Changes to a nanobody against the high affinity nerve growth factor receptor

Target, the Araneoidea high affinity nerve growth factor receptor, possibly a single domain: MLPIRWMAPESITYGKFSLESDVWAYGVVLWEIFTLGKQPYYGHSNDEVVKLILQGILLSPPENSPPFICALMAGCWKTEVKDRFTFPEVYDMISPHIPDSRLVATPSQEDSDLRMDNENYLLPTGVTVLT

Starting nanobody, numbered sequentially along the chain: QVQLQESGGGLVQAGGSLRLSCAASGSISSNYAMTWYRQAPGKQREWVATMTSSGKINYASSVEGRFTLSRDNAKNTVYLQMNSLKPEDTAVYYCNLRQGDRSYWGQGTQVTVSS

Here is the predicted structure of the unmutated complex.
């Protein structure tokens, strides 16, 4: 059973599985996260999904997705591999939104205590995340 | 270590332009990513634009077509050219630089757009 709904166009057409097709699949997983677990292409048969993917008809980012998430999905779902995001580029898009990747980043120790703030994963003065 | 200093903020009338600079000093590699954020009083911080380490540029839809990122590698400086400014663009603008596992933040520069 092939995971058609997560497959890049080149995987469907030529059976090619690569880092580039993994980026496409990552985009679909990201879509599932921001839809809280909806099935990709819900209401379509597998045969219909193959046609949609090969025609360049993409999943829509969920309503109220953060703008950088919308940009990530669009970059992951480029039909041409040369135009598609690489995983280093995906990481570059995501990492500034992670509040503190270690204890190294913040010059202020103000948040040394137990302050947690969900959107401040994006702020320099946000919570210090223990990692 | 890397330190960032934003500059170029100020007061401008709607429809005007500003250019923000994020100057990096210290141990800078040639492979860094740079992101601009903004935060208005009482609101959540908003992603504005990112230049990836490979040089790809992405913008939030709210600023696309009006804002332009560019980089001067000789000066280790990234610029945010902001045109057709609206009162909704009023915020403190922060830059973030990432290289390797390390992330660095500036202190921010105020942009105020009067109607």
């Amino acid at each position: 059973m092939l995971p058609i709904r997560w497959m890049a166009p080149e995987s469907i057409t030529y059976g090619k599985f690569s880092l580039e097709s993994d980026v496409w699949a990552y985009g679909v997983v990201l879509w599932e996260i921001f839809t809280l677990g909806k099935q990709p292409y819900y209401g379509h048969s597998n045969d219909e999904v193959v046609k949609l993917i090969l025609q360049g008809i993409l999943l829509s980012p969920p309503e109220n997705s953060p703008p950088f998430i919308c940009a990530l999905m669009a970059g992951c779902w480029k039909t041409e591999v040369k135009d598609r995001f690489t995983f280093p580029e995906v990481y570059d898009m995501i990492s500034p939104h992670i509040p503190d990747s270690r204890l190294v980043a913040t010059p202020s120790q103000e948040d040394s205590d137990l302050r947690m703030d969900n959107e401040n994963y994006l702020l320099p003065t946000g919570v210090t995340v223990l990692t | 270590q890397v330190q960032l200093q934003e500059s170029g903020g100020g007061l401008v009338q709607a429809g005007g332009s500003l250019r923000l600079s994020c100057a990096a000093s210290g141990s800078i590699s040639s492979n860094y990513a740079m992101t601009w954020y903004r935060q208005a009083p009482g609101k959540q911080r908003e992603w504005v634009a990112t230049m990836t380490s490979s040089g790809k540029i992405n913008y939030a839809s709210s600023v696309e077509g009006r804002f332009t990122l560019s980089r001067d590698n000789a000066k280790n400086t990234v610029y945010l050219q902001m045109n057709s400014l609206k009162p909704e663009d009023t915020a403190v603008y922060y830059c973030n630089l990432r290289q390797g596992d390390r992330s660095y933040w500036g202190q921010g520069t105020q942009v105020t757009v009067s109607s």

Each effect reported here comes from scoring a predicted interface, so structures and outcomes alike are computed, not measured.

Design 1. Three changes go into the starting nanobody, the first reference: lysine 56 to leucine in CDR2, and arginine 102 to glutamate and serine 103 to glutamine in CDR3. Predicted affinity is lower. Neither sequence is placed reliably on the target, so contacts offer no explanation.

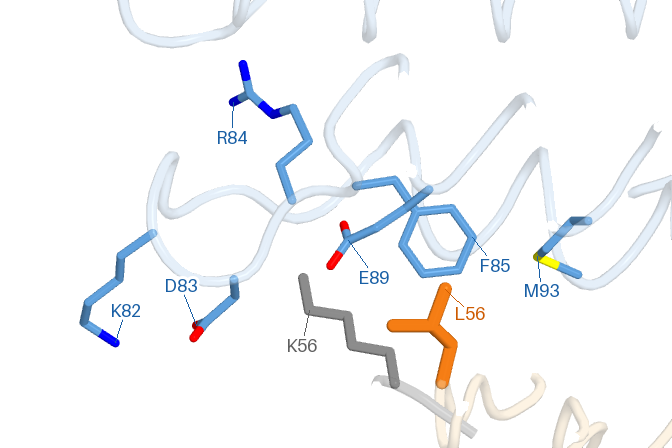
Lysine 56 to leucine near target Asp83, Phe85 and Glu89, with the old side chain gray, the new one orange and target residues blue. The close-ups each come from a single predicted structure, whose polar contacts are dashed; a bond that most other predictions lack is treated as absent in the text.

Design 2. Changing serine 53 to histidine in CDR2 makes the nanobody far more likely to bind, by the model. A defined pose appears, with His53 resting against target Pro88, Glu89 and Asp92 and hydrogen bonding to Asp92 through both backbone and side chain. A ring that offers packing surface and a hydrogen bond donor plausibly suits this acidic stretch of helix. This becomes the reference.

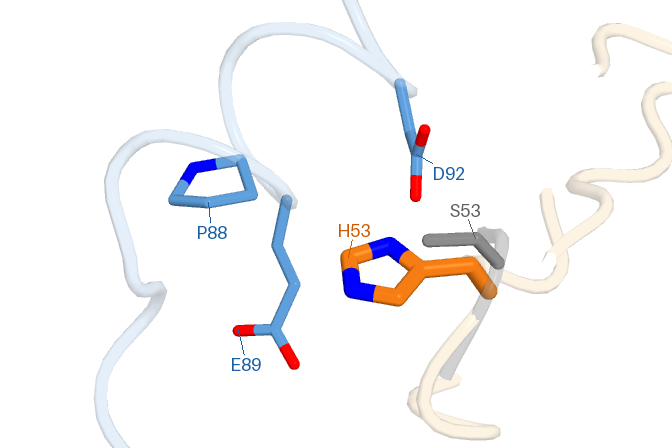
Serine 53 to histidine, with target Pro88, Glu89 and Asp92.

Design 3. CDR2 takes histidine 53 to alanine, lysine 56 to isoleucine and asparagine 58 to tyrosine. The design is far inferior by the score, and its placement becomes uncertain. In the reference, Lys56 forms a salt bridge with target Glu89 and a hydrogen bond to the Arg84 backbone, while Asn58 lies against target Phe85 and Met93. Alanine and isoleucine lack polar side chains, and tyrosine may be too bulky, but the three effects cannot be separated.

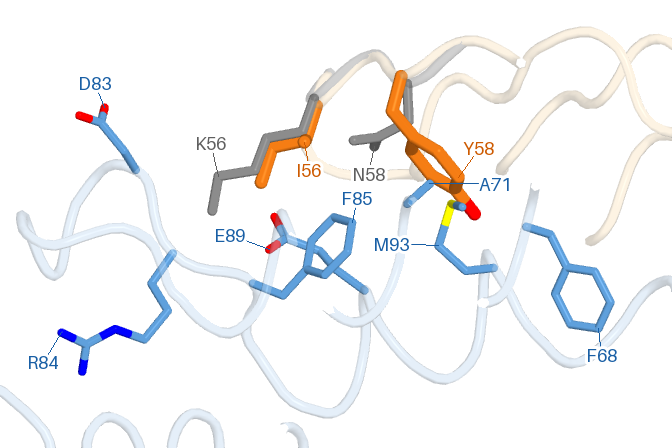
Asparagine 58 to tyrosine and lysine 56 to isoleucine, overlaid on the reference pose near target Phe85, Glu89 and Met93.

Design 4. Threonine 35 to serine in CDR1, with asparagine 96 to glycine in CDR3, is predicted to be harmless but brings no gain. Both original residues only graze target Pro96. Ser35 still does and Gly96 loses touch, while the pose moves and binder Trp105 settles against that proline. Trimming such light contacts appears to cost little. The reference stays.

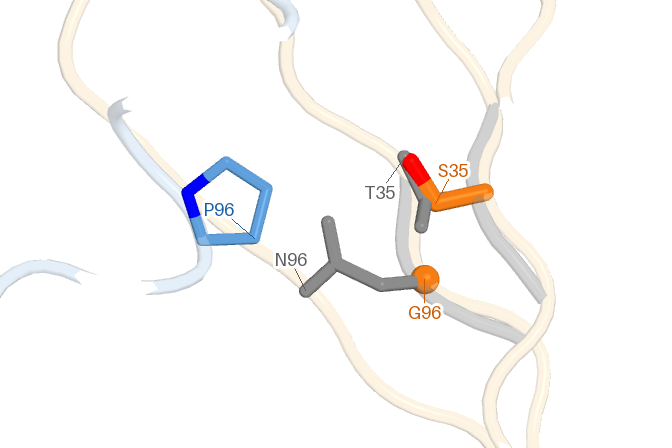
Threonine 35 to serine and asparagine 96 to glycine beside target Pro96, with the old binder overlaid on the new pose.

Design 5. With threonine 52 to lysine in CDR2, predicted affinity is lower. Thr52 sits against target Glu89 and Asp92. In a different pose, Lys52 reaches target Asp83, the Arg84 backbone and Glu89, the partners of Lys56 in the reference. Its salt bridge to Glu89 therefore seems to duplicate an existing interaction at the expense of a compact fit.

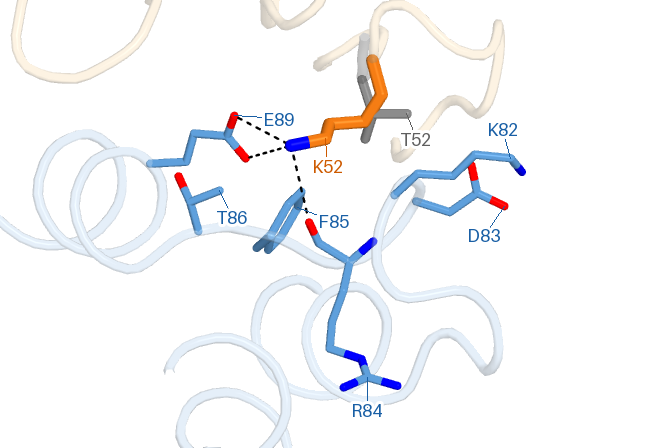
Threonine 52 to lysine near target Asp83, Arg84 and Glu89, with the old binder overlaid on the new pose.

Design 6. Arginine 98 to glutamine in CDR3 is predicted to be very harmful. Arg98 lies along target Tyr91 and Ser95 and hydrogen bonds to both, whereas the glutamine design has no dependable pose. Glutamine is shorter and neutral, so arginine's reach, charge or multiple donors probably help anchor this loop.

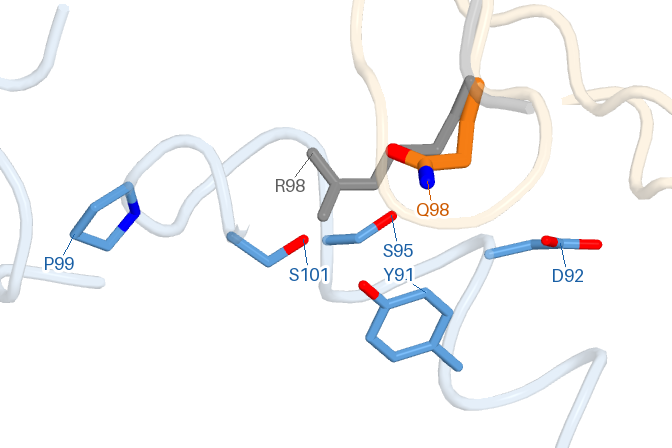
Arginine 98 to glutamine, overlaid on the reference pose near target Tyr91, Asp92 and Ser95.

Design 7. Alanine 33 to proline in CDR1 and aspartate 101 to glycine in CDR3 are together predicted to stabilize the complex. Pro33 meets target Asp92 as alanine does, and Gly101 brushes target Tyr91 and now Asp100. The larger difference is at binder Arg98, which exchanges its hydrogen bonds to target Tyr91 and the Ser95 side chain for bonds to the Ser95 and Ile98 backbones and a salt bridge with Asp100. Removing a negative charge near that target aspartate may allow this, and proline may stiffen CDR1, though neither is tested alone. Both carry forward in the new reference.

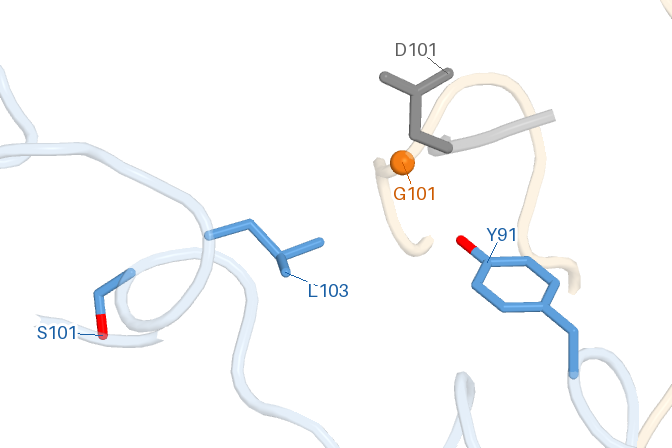
Aspartate 101 to glycine, with target Tyr91, Ser101 and Leu103.

Design 8. Pairing histidine 53 to serine with glycine 101 to arginine makes binding less likely, by the model. Ser53 keeps both hydrogen bonds to target Asp92 but lacks the ring's packing, and the pose moves. Arg101 ends up close to the binder's own Arg102, where like charges may repel. Either change could be responsible.

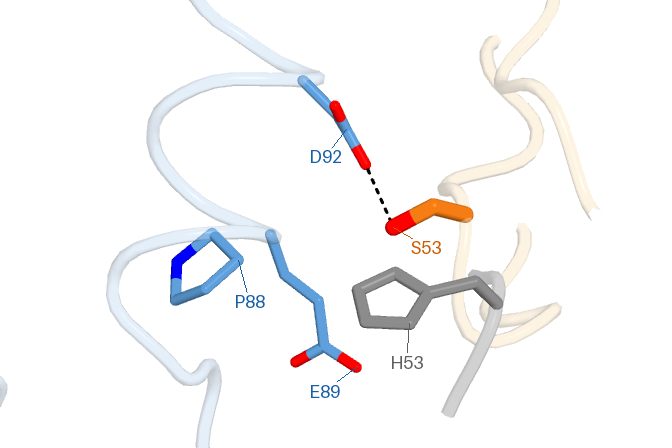
Histidine 53 to serine, with target Pro88, Glu89 and Asp92.

Design 9. Lysine 56 to threonine and arginine 102 to lysine give a much lower predicted affinity. Thr56 manages a hydrogen bond to target Glu89, but the salt bridge, the bond to the Arg84 backbone and the packing against Asp83 and Phe85 disappear as the pose shifts. Binder residue 102 only skims target Asp100 in either form, so the short, neutral side chain at 56 is the likelier cause.

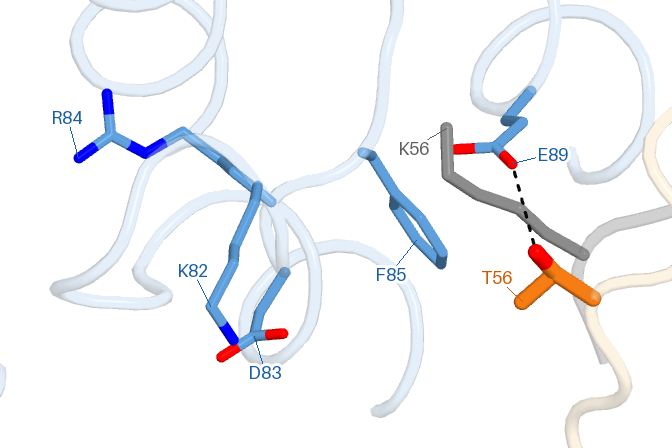
Lysine 56 to threonine, with target Asp83, Arg84, Phe85 and Glu89.

Design 10. The single change of threonine 35 to glutamate is predicted to destabilize the complex greatly. Thr35 rests on target Pro96, while Glu35 lies against Met93 in a displaced pose. Binder Pro33 loses target Asp92, and framework Tyr37 leaves Pro96 for Pro67. Framework Trp47 gains target Cys70 and Ala74, without making up the loss. A longer, charged side chain probably fits poorly on this nonpolar surface.

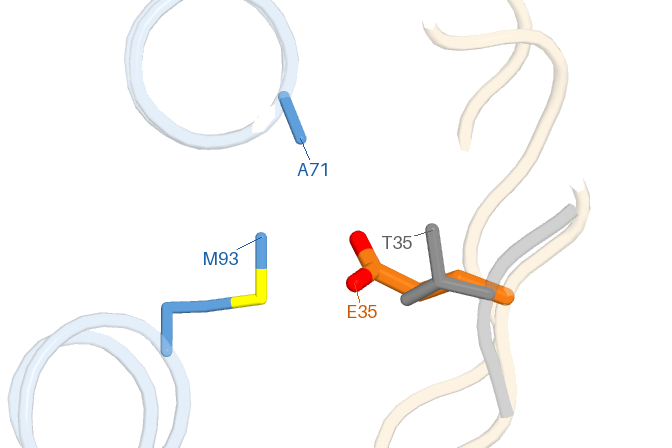
Threonine 35 to glutamate near target Ala71 and Met93, with the old binder overlaid on the new pose.

Design 11. Lysine 56 to arginine leaves predicted affinity essentially unchanged. Arginine preserves the salt bridge with target Glu89 and the packing on Phe85, and hydrogen bonds to the backbone of Asp83 as well as Arg84. Elsewhere, binder Arg98 gains a bond to target Ser95 but loses Ile98 and Asp100. Either long, positive side chain seems to serve at 56, and the reference keeps lysine.

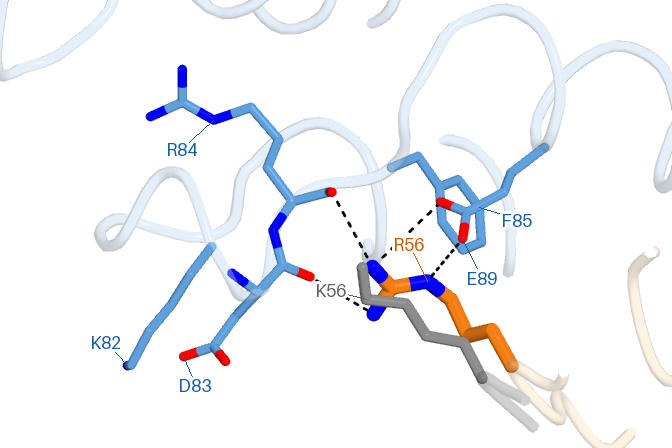
Lysine 56 to arginine, with target Asp83, Arg84, Phe85 and Glu89.

Design 12. Proline 33 to asparagine, threonine 35 to methionine and serine 54 to tyrosine make the nanobody much less likely to bind, by the model. No reliable pose remains. In the reference these residues meet target Asp92, Pro96 and Glu89 respectively, with Ser54 in CDR2 hydrogen bonding to the glutamate. All three replacements are larger, so crowding is plausible, but no single one can be blamed.

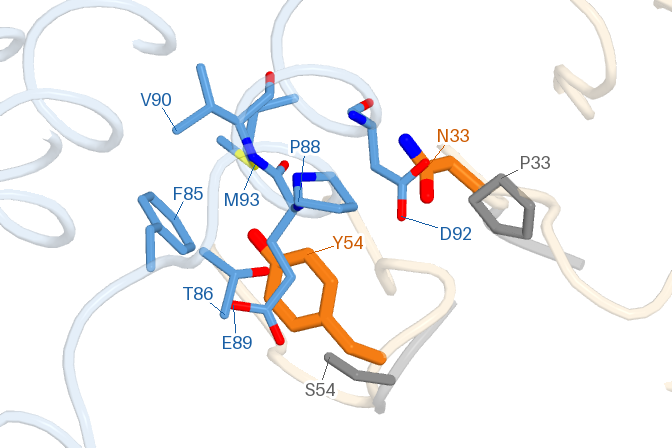
Serine 54 to tyrosine and proline 33 to asparagine, overlaid on the reference pose near target Glu89 and Asp92.

Design 13. Combining histidine 53 to serine, lysine 56 to arginine and asparagine 58 to valine is superior by the score. Ser53 retains the hydrogen bonds to target Asp92, and Arg56 engages Glu89 and the Asp83 and Arg84 backbones. Val58 covers target Phe85 and Met93 as asparagine does, but with a nonpolar side chain better matched to them. Binder Tyr37 loses its bond to the target Pro96 backbone. Since Arg56 alone makes no difference, valine is a plausible source of the gain, though it is not isolated. All three changes enter the reference.

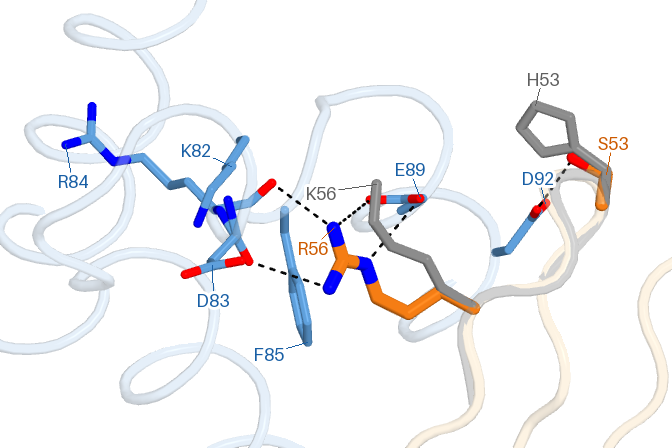
Lysine 56 to arginine and histidine 53 to serine near target Arg84, Glu89 and Asp92, with the old binder overlaid on the new pose.

Design 14. Predicted affinity is far lower after threonine 52 to isoleucine and valine 58 to glutamine. Ile52 keeps target Glu89 and Asp92 and adds Met93, Gln58 stays on Phe85 and Met93, and binder Tyr37 regains the Pro96 backbone in a shifted pose. The contacts alone do not account for the drop. A greasy residue beside two acids and a polar one on a hydrophobic patch may both be mismatched.

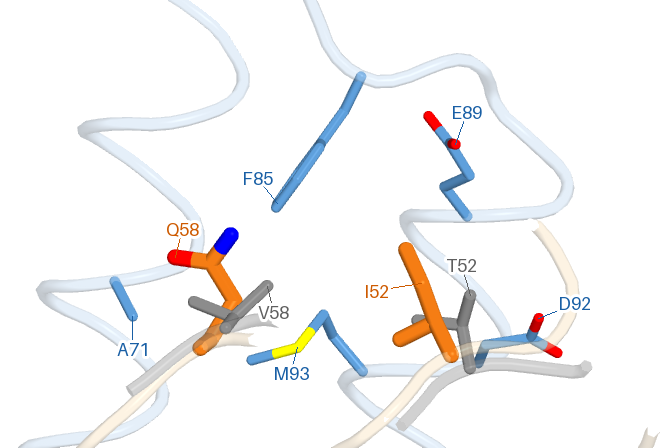
Threonine 52 to isoleucine and valine 58 to glutamine, with target Phe85, Glu89, Asp92 and Met93.

Design 15. Changing proline 33 to lysine is predicted to be strongly harmful. Lys33 still touches target Asp92, though without a salt bridge, and adds packing on Pro96 and a hydrogen bond to Ser95. The pose moves, however: binder Tyr37 trades its bond to target His97 for the Pro96 backbone, and binder Arg98 switches from the backbone of Ser95 to its side chain. The long lysine probably disturbs a fit that alanine and proline both allow.

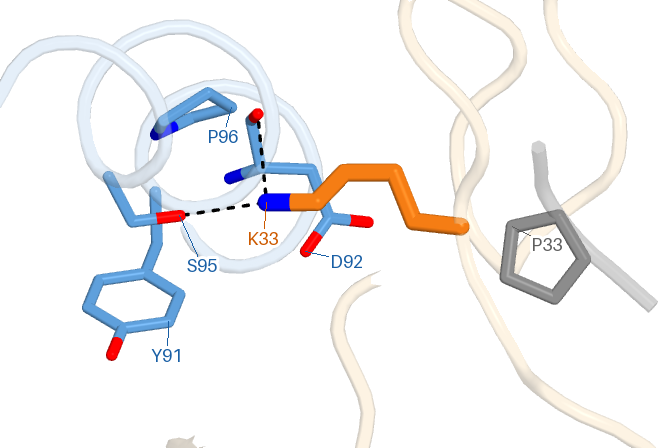
Proline 33 to lysine, with target Tyr91, Asp92, Ser95 and Pro96.

Design 16. The changes are serine 53 to asparagine, arginine 56 to tyrosine and arginine 98 to glutamate, and the design is greatly inferior by the score. The model can no longer place it with confidence. The arginines that pair with target Glu89 and Asp100 are both gone, one replaced by a charge that Asp100 should repel. That is a likely cause, although Asn53 may contribute.

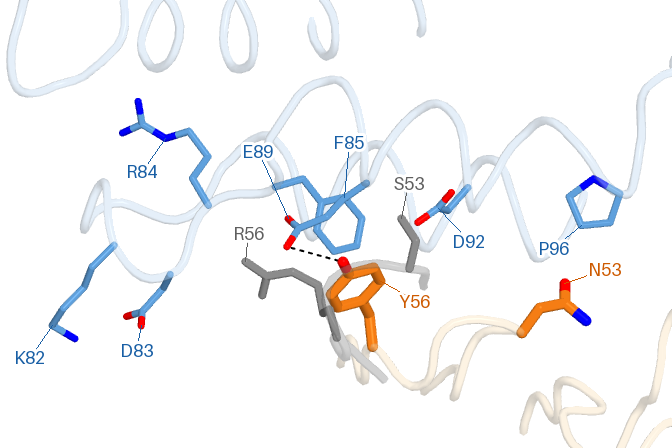
Arginine 56 to tyrosine and serine 53 to asparagine, overlaid on the reference pose near target Arg84, Glu89 and Asp92.

The best overall is design 13, with a confidently modelled interface and much higher predicted affinity than the start. It differs from the start by Pro33, Arg56, Val58 and Gly101. Position 53 is back to serine, so the histidine that first brings a defined pose is dispensable in this setting.

Final nanobody: QVQLQESGGGLVQAGGSLRLSCAASGSISSNYPMTWYRQAPGKQREWVATMTSSGRIVYASSVEGRFTLSRDNAKNTVYLQMNSLKPEDTAVYYCNLRQGGRSYWGQGTQVTVSS

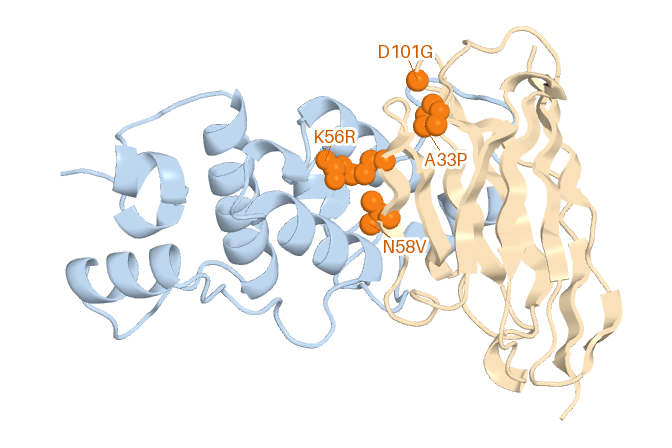
The whole final complex, with the target pale blue, the binder pale orange and side chains that differ from the start as orange spheres.

Against this target, the predictions favor two long, positive binder side chains. Lysine or arginine at 56 pairs with target Glu89 and reaches the Arg84 backbone, while Arg98 meets target Asp100 and the Ser95 and Ile98 backbones. Along the acidic helix between them, the model prefers small polar residues at binder 52 and 54, serine or histidine at 53 to hydrogen bond with target Asp92, and a compact residue such as proline at 33.

The nonpolar surface is best served, in these predictions, by binder Val58 on target Phe85 and Met93, with Thr50 also on Met93, and by a small, uncharged residue at 35 beside target Pro96. Framework Tyr37 covers target Pro96 and His97, and Trp47 spans Pro67, Phe68, Ala71, Met93 and His97, though neither is varied here. Glycine is favored at binder 101, where its backbone bonds to that of target Ser101.

The predictions argue against removing the positive charge at binder 56 or 98, putting long, charged side chains at 33, 35 or 52, and adding contacts at the price of disturbing the pose.